# Editing a minibinder against a Reyranella STAS/SEC14 protein

Our target was a STAS/SEC14 domain-containing protein from Reyranella.

Target sequence: MLYWIIDSRKRLVTHTAEGELTRGDLTAYFDAVTAADAWSWRKLFDARKARPTMTAEDLMAIGVRIRAQHARGVAGPIAIVLPEVESDTFTRLLGFIAVADRPMRVFKTLDPARQWIETT

Starting binder: MKEEELKELLELFKIYAKAFKEYYREELKKSKDKKRILKEYLRILKKEKRLHISFLKEVVKNNSKKIKKYYLNKVKRMFDKEIKEVENVLKKFN

Predicted starting complex, target first:
Amino acid sequence: MLYWIIDSRKRLVTHTAEGELTRGDLTAYFDAVTAADAWSWRKLFDARKARPTMTAEDLMAIGVRIRAQHARGVAGPIAIVLPEVESDTFTRLLGFIAVADRPMRVFKTLDPARQWIETT
Amino acid sequence: MKEEELKELLELFKIYAKAFKEYYREELKKSKDKKRILKEYLRILKKEKRLHISFLKEVVKNNSKKIKKYYLNKVKRMFDKEIKEVENVLKKFN
Repeated sequence: MLYWIIDSRKRLVTHTAEGELTRGDLTAYFDAVTAADAWSWRKLFDARKARPTMTAEDLMAIGVRIRAQHARGVAGPIAIVLPEVESDTFTRLLGFIAVADRPMRVFKTLDPARQWIETT
Repeated sequence: MKEEELKELLELFKIYAKAFKEYYREELKKSKDKKRILKEYLRILKKEKRLHISFLKEVVKNNSKKIKKYYLNKVKRMFDKEIKEVENVLKKFN
């Protein structure tokens, strides 16, 4: 499940994944961000409670959508909060997919991530 | 990085490249301005080549010169092949 808040006052998009995170969940999220014209806004992604169930193909299709959208506009910075037990390889691959010529940082907990993204 | 992991990464890059091709194939079907979509795809392919090479250089920085050269060249050729194909198609619109 994925839910989000598009905060026009802060120009900040927060999104949280809990349990199974599907390609369909992310597609709906990207459609909402597109409809709100918020691709350039700061983003905080909390994935601490997400289960990694997407295939490599699904993950790469998500990456393609992100890169194509950033080719059509300016990408905002992103802070990503991940579970404590993430492998170094997974973190590097996630960073490669998410960066797309934008500032990106990965955090273990929410408070430092929020502090960083709100002061960017 | 272990060579087993490098082989796996290369396969992921191939999957990613295939996903780009499929996305832009669908965009071409939907668009009345096919030349614009192909120009966008070409622009993305060139950018993705830079991003993939930059990422891979960091990943292999501590590998042997032979390993670095092999994987960097393989990724470069993968992108250059598709770039050339798109450039050739674009020539037909001129």

Every structure and every effect on binding that follows was inferred from computer predictions, not measured.

## 1. Glu5→Gln and Tyr16→His

As a result of Glu5→Gln and Tyr16→His, both in the binder's first helix, predicted affinity decreased. Position 5 had no steady target contact either way. Tyr16 had rested against target Met60, Gly63 and Val64 and hydrogen-bonded to Arg67, whereas the smaller histidine reached only Met60. That lost reach was the likely cost, and the starting design remained our baseline.

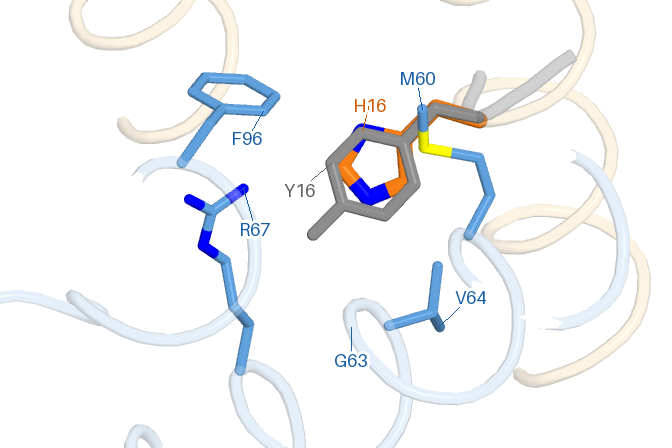
Tyr16→His near target Met60, Val64 and Arg67, with the old side chain gray, the new one orange and target residues blue. The close-ups each come from a single predicted structure, whose polar contacts are dashed; only those that persist from model to model count as bonds in the text.

## 2. Phe20→Glu

With Phe20→Glu in place, predicted binding rose. The ring had touched target Val64 and Arg67, and glutamate kept only Val64. Along the same helix, however, binder Leu12, Ile15 and Tyr16 gained contacts with target Leu93, Ala56 and Arg67, respectively, so perhaps the helix settled more snugly. This became the baseline.

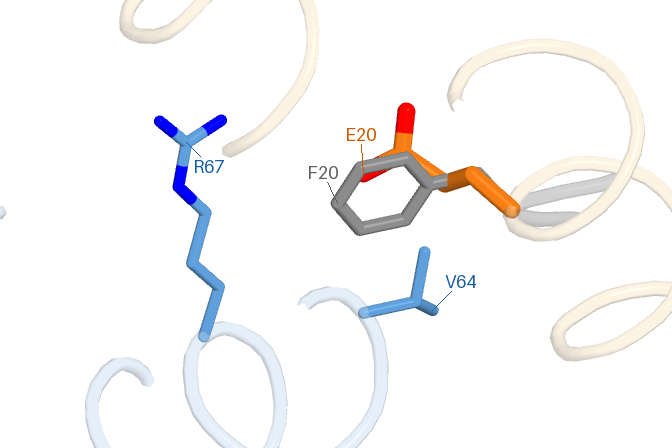
Phe20→Glu beside target Val64 and Arg67.

## 3. Leu12→Val

The binder was altered by Leu12→Val, and its modelled grip was greatly loosened. Leucine had nestled against target Phe90 and Leu93, but the variant could not be placed reliably. Valine, shorter and less comfortable in a helix, may have served that hydrophobic patch less well. We kept leucine.

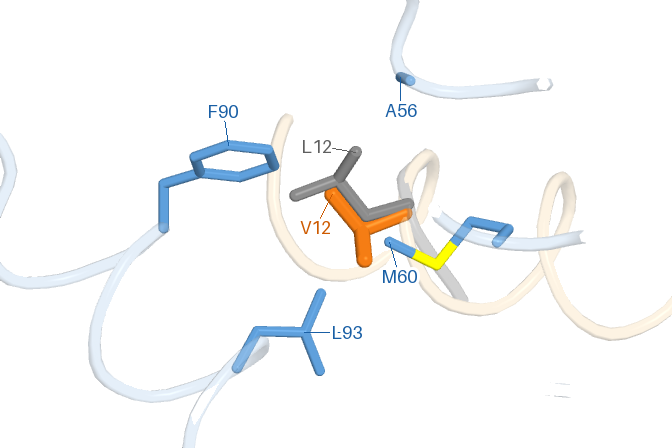
Leu12→Val overlaid on the earlier pose, near target Met60, Phe90 and Leu93.

## 4. Ala19→Gln

Taken alone, the Ala19→Gln variant was predicted to bind far less tightly than the baseline. Alanine had tucked against target Met60 and Ala61. With glutamine, no convincing complex emerged, suggesting that this spot on the first helix had little room for a long polar side chain. Alanine stayed.

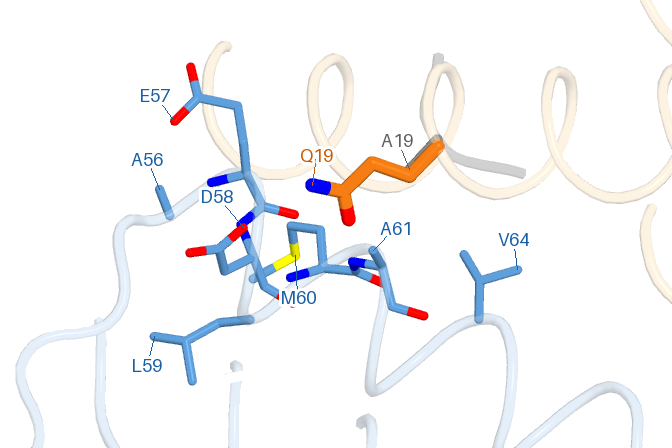
Ala19→Gln overlaid on the earlier pose, near target Met60, Ala61 and Val64.

## 5. Ala19→Glu and Glu48→Arg

As a result of Ala19→Glu and Glu48→Arg, computed affinity decreased sharply. The binder's placement became uncertain, and we had two suspects. Position 19 again carried a long polar group where alanine had fitted. In the second helix, Glu48 had formed a salt bridge with target Arg67, which an arginine would tend to repel. Neither edit was kept.

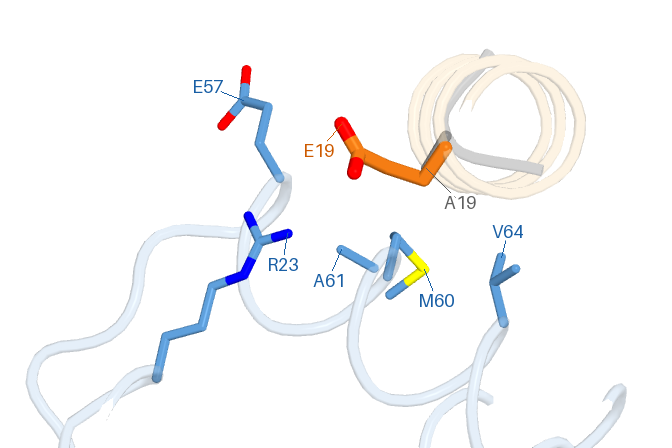
Ala19→Glu overlaid on the earlier pose, near target Glu57, Met60 and Ala61.

## 6. Glu48→Asp

With Glu48→Asp in place, predicted binding stayed about level. The shorter aspartate gave up packing against target Arg67 but preserved the salt bridge, while other contacts came and went around it. Charge seemed to matter more than length here. The baseline kept Glu48.

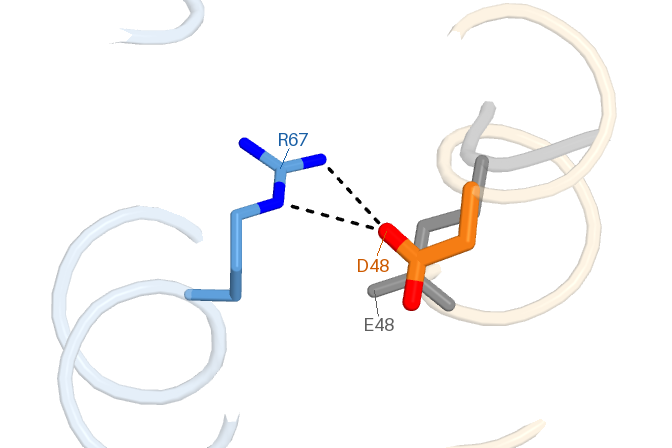
Glu48→Asp beside target Arg67.

## 7. Glu20→Asp

The binder was altered by Glu20→Asp, and its expected grip was greatly loosened. Glutamate had leaned on target Val64, whereas the aspartate variant found no dependable bound arrangement. Since the charge was unchanged, aspartate's poor fit in helices, or a carboxylate held closer to the backbone, may have been responsible. Glu20 stayed.

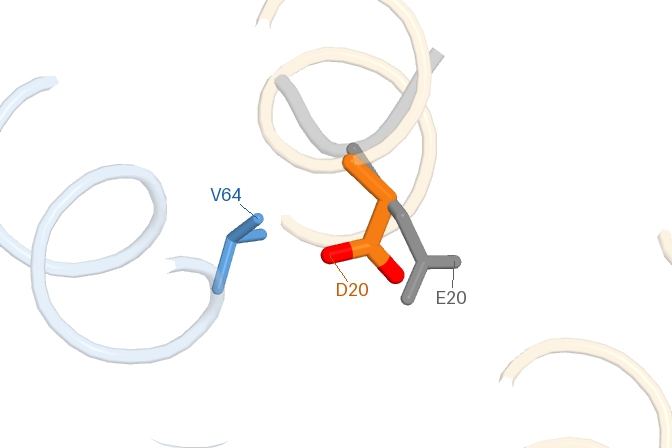
Glu20→Asp overlaid on the earlier pose, beside target Val64.

## 8. Glu5→Lys and Tyr23→Asn

The variant carrying Glu5→Lys and Tyr23→Asn was predicted to bind far less tightly than the baseline. Its position on the target was unresolved. Glu5 had made no lasting contact, but Tyr23 had covered target Val64 and Ala68 and hydrogen-bonded to Arg72. Losing that ring was the likelier cause, and both edits were dropped.

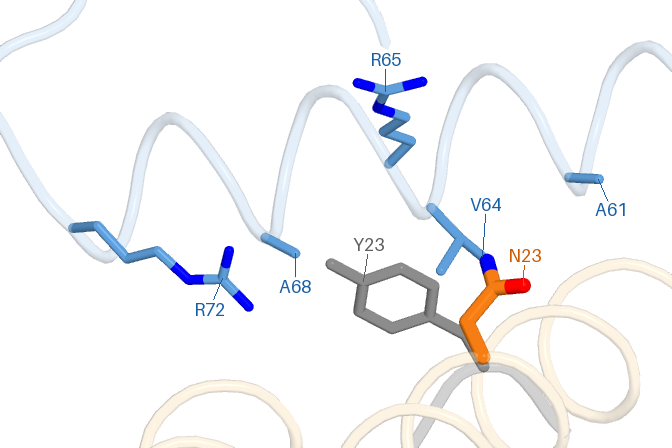
Tyr23→Asn overlaid on the earlier pose, near target Val64, Ala68 and Arg72.

## 9. Glu20→Val and Tyr24→Ile

As a result of Glu20→Val and Tyr24→Ile, predicted affinity decreased steeply. Valine only grazed target Val64, and isoleucine lost the tyrosine's faint touch on target Ala68. Binder Glu40 also lost its salt bridge to target Arg72. Two beta-branched residues a turn apart may have disturbed the first helix, though we could not separate their effects. The baseline stood.

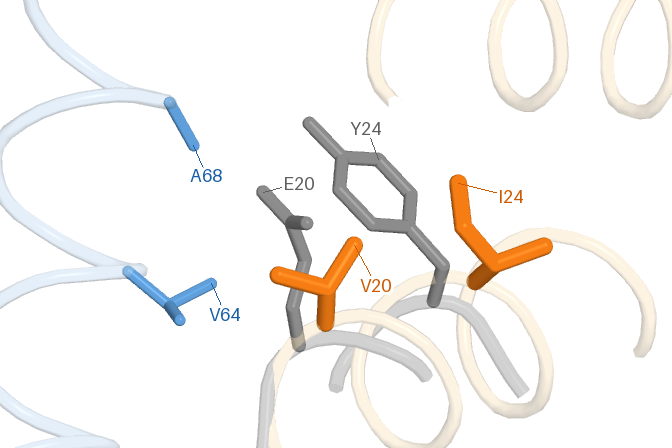
Glu20→Val and Tyr24→Ile near target Val64 and Ala68.

## 10. Ile44→Val and His52→Leu

With Ile44→Val and His52→Leu in the second helix, modelled binding rose. Ile44 had pressed against target Ala71, while valine merely brushed it and Arg67. His52 had hydrogen-bonded to target Arg67 and touched Phe96, while leucine lightly met target Leu93 and Ile97.

Nearby, binder Leu51 and Phe55 gained packing on target Ala100 and Leu93, respectively, although binder Tyr16 lost its hydrogen bond to Arg67. A more hydrophobic face plausibly suited this nonpolar stretch of the target. The pair shared the credit and entered the baseline.

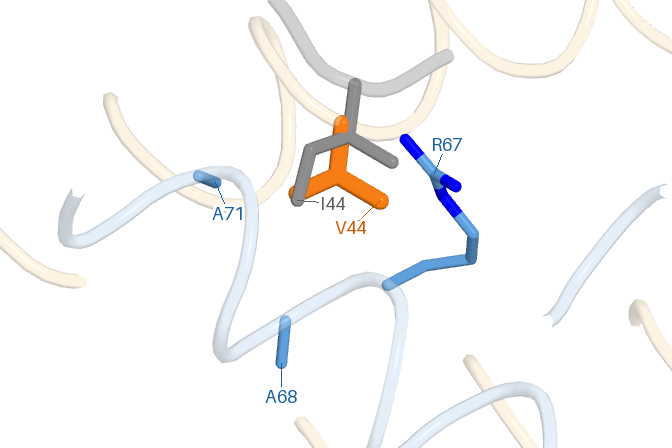
Ile44→Val near target Arg67, Ala68 and Ala71.

## 11. Tyr16→Phe and Phe55→Val

The binder was altered by Tyr16→Phe and Phe55→Val, and its predicted grip was loosened. Position 16 kept target Met60, Val64 and Ile97 but lost Gly63. Phe55 had spanned target Arg92, Leu93 and Phe96, whereas valine reached only Phe96. The reduced coverage probably outweighed a salt bridge gained between binder Glu48 and target Arg67. We kept neither edit.

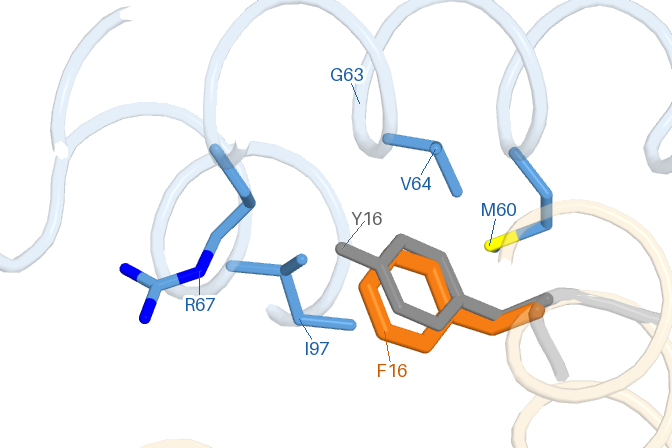
Tyr16→Phe near target Met60, Gly63, Val64 and Ile97.

## 12. Leu12→Val and Tyr16→Phe

Taken together, Leu12→Val and Tyr16→Phe gave a variant expected to bind less tightly than the baseline. Both positions kept their target partners: Phe90 and Leu93 for position 12, and Met60, Gly63, Val64 and Ile97 for position 16. Those contacts explained little, although binder Ile15 lost target Ala56 and Glu57, hinting at a shifted helix. The baseline was unchanged.

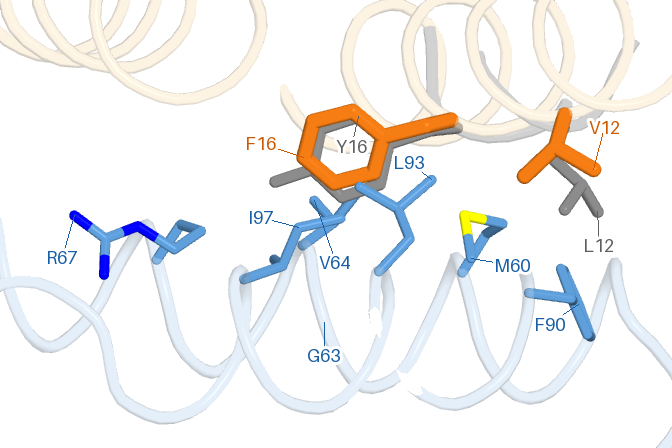
Leu12→Val and Tyr16→Phe near target Met60, Val64, Phe90 and Leu93.

## 13. Glu20→Tyr and Val59→Glu

As a result of Glu20→Tyr and Val59→Glu, predicted affinity increased. Tyrosine lay against target Val64, as glutamate had. In the second helix, Val59 had scarcely reached target Arg92, but glutamate formed a salt bridge with it. Binder Leu12 and Ala19 also gained contact with target Met60. The new charge pair was an appealing explanation, though never tested alone. Both edits joined the baseline.

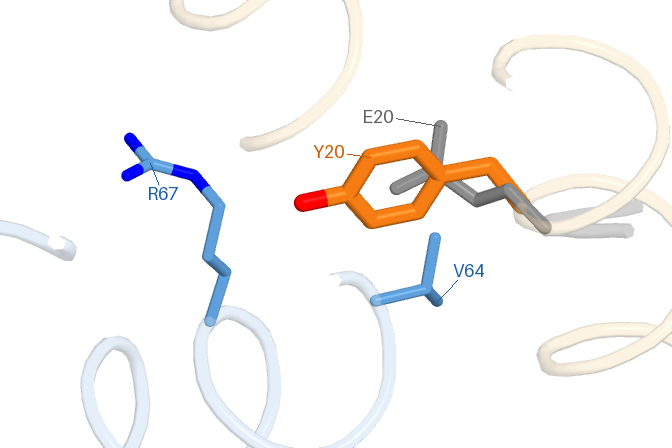
Glu20→Tyr beside target Val64 and Arg67.

## 14. Tyr24→Phe and Glu48→Asn

With Tyr24→Phe and Glu48→Asn in place, computed binding fell a long way. Position 24 let go of target Ala68, and neutral asparagine lost both the packing and the salt bridge with target Arg67. Recall that aspartate had been tolerated at 48. That pointed toward the missing charge, although the edit at 24 may also have hurt. Neither was retained.

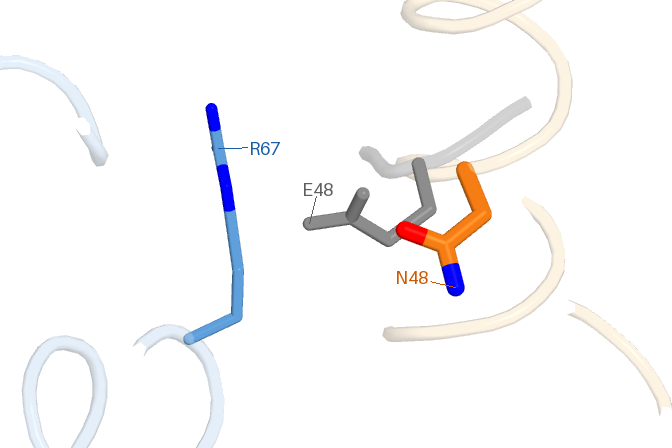
Glu48→Asn beside target Arg67.

## 15. Met1→Gln and Tyr20→Val

The binder was altered by Met1→Gln and Tyr20→Val, and its modelled grip stayed much as it was. Its first residue lost contact with target Thr89, valine still met target Val64, and binder Leu51 picked up target Arg67 and Ile97. So a ring at 20 appeared dispensable here, which cast more suspicion on Tyr24→Ile in step 9. The baseline kept Met1 and Tyr20.

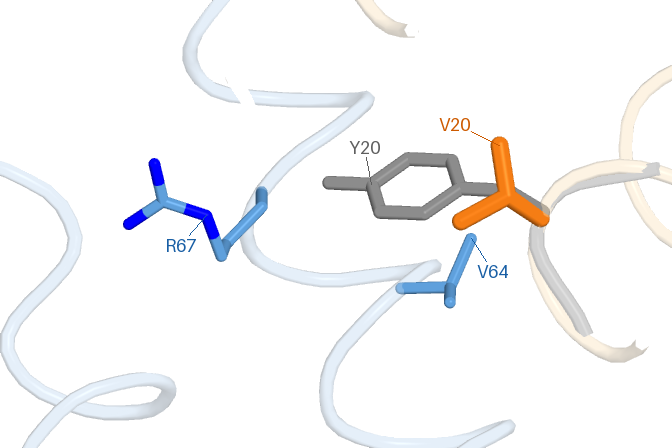
Tyr20→Val beside target Val64 and Arg67.

## 16. Tyr23→Phe and Phe93→Tyr

The variant with Tyr23→Phe and Phe93→Tyr was predicted to bind about as tightly as the baseline. Phe23 lacked the hydrogen bond to target Arg72 but still covered Val64, Arg65 and Ala68. Binder position 93, in the third helix, made no steady target contact in either form. Alongside step 8, this suggested that the ring at 23 mattered more than its hydroxyl. The baseline stood.

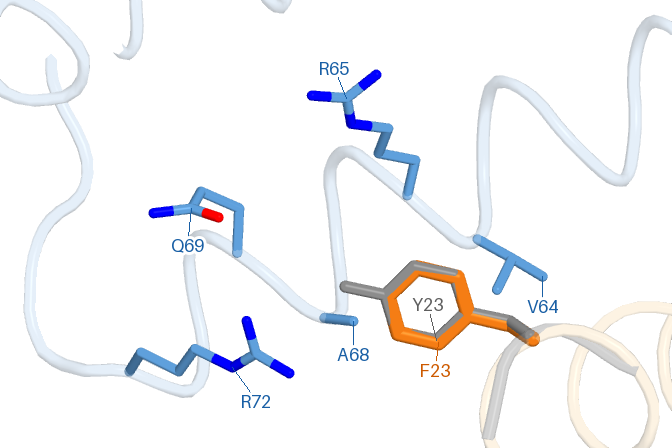
Tyr23→Phe near target Val64, Arg65, Ala68 and Arg72.

## 17. Leu9→Glu and Arg43→Leu

As a result of Leu9→Glu and Arg43→Leu, expected affinity decreased sharply. Position 9 still touched target Thr89, position 43 lost a marginal contact with target Ala71, and binder Phe55 slipped off target Arg92. These modest changes did not explain so large a drop, though a charge replacing leucine at the interface may have been costly. Both edits were discarded.

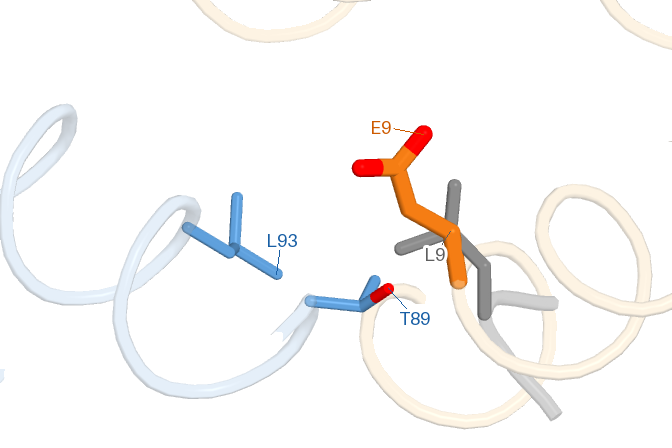
Leu9→Glu near target Thr89 and Leu93.

## 18. Leu12→Gln and Ile15→Tyr

With Leu12→Gln and Ile15→Tyr in place, predicted binding fell steeply. Leucine had touched target Met60, Phe90 and Leu93, but glutamine kept only Phe90. Isoleucine had sat against target Ala56, Glu57 and Met60, and tyrosine held none of them. Polarity at 12 and bulk at 15 probably spoiled the fit around Met60. Neither edit was kept.

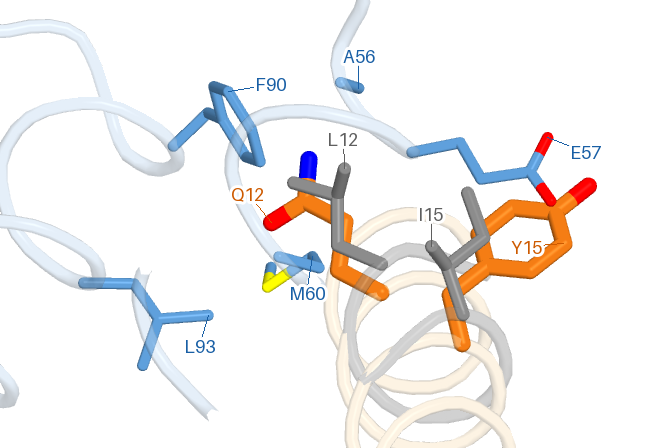
Leu12→Gln and Ile15→Tyr near target Ala56, Glu57, Met60, Phe90 and Leu93.

## What this target wants from a binder

The best design came from step 13 and was predicted to bind far better than the start. Its net edits were Phe20→Tyr, Ile44→Val, His52→Leu and Val59→Glu.

Final binder: MKEEELKELLELFKIYAKAYKEYYREELKKSKDKKRILKEYLRVLKKEKRLLISFLKEEVKNNSKKIKKYYLNKVKRMFDKEIKEVENVLKKFN

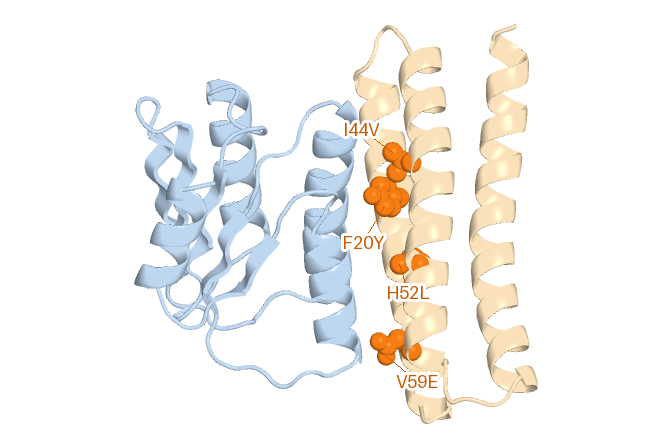
The final complex, with the target pale blue, the binder pale orange and side chains that differ from the start as orange spheres.

So what should we take away? The predictions favored a hydrophobic center. On the binder's first helix, that meant leucine at 12, isoleucine at 15, tyrosine at 16 and a small alanine at 19, gathered around target Met60 and extending to Phe90, Leu93 and Ile97. Further along, they favored an aromatic ring at 23 and probably tyrosine at 24, over target Ala68. On the second helix, Phe55 covered target Arg92, Leu93 and Phe96, and Val44 and Leu52 were favored as a pair.

Around that center, the models favored complementary charges. Binder Glu27 and Glu40 met target Arg72, an acid at 48 met target Arg67, Glu59 met target Arg92, and Lys47 met target Asp101.

The clearest things to avoid, from single edits, were valine at 12, glutamine at 19 and aspartate at 20, although position 20 accepted quite varied side chains. With less certainty, paired edits argued against shrinking the binder's rings at 16, 23 and 55, removing the negative charge at 48, or making positions 9 and 12 polar.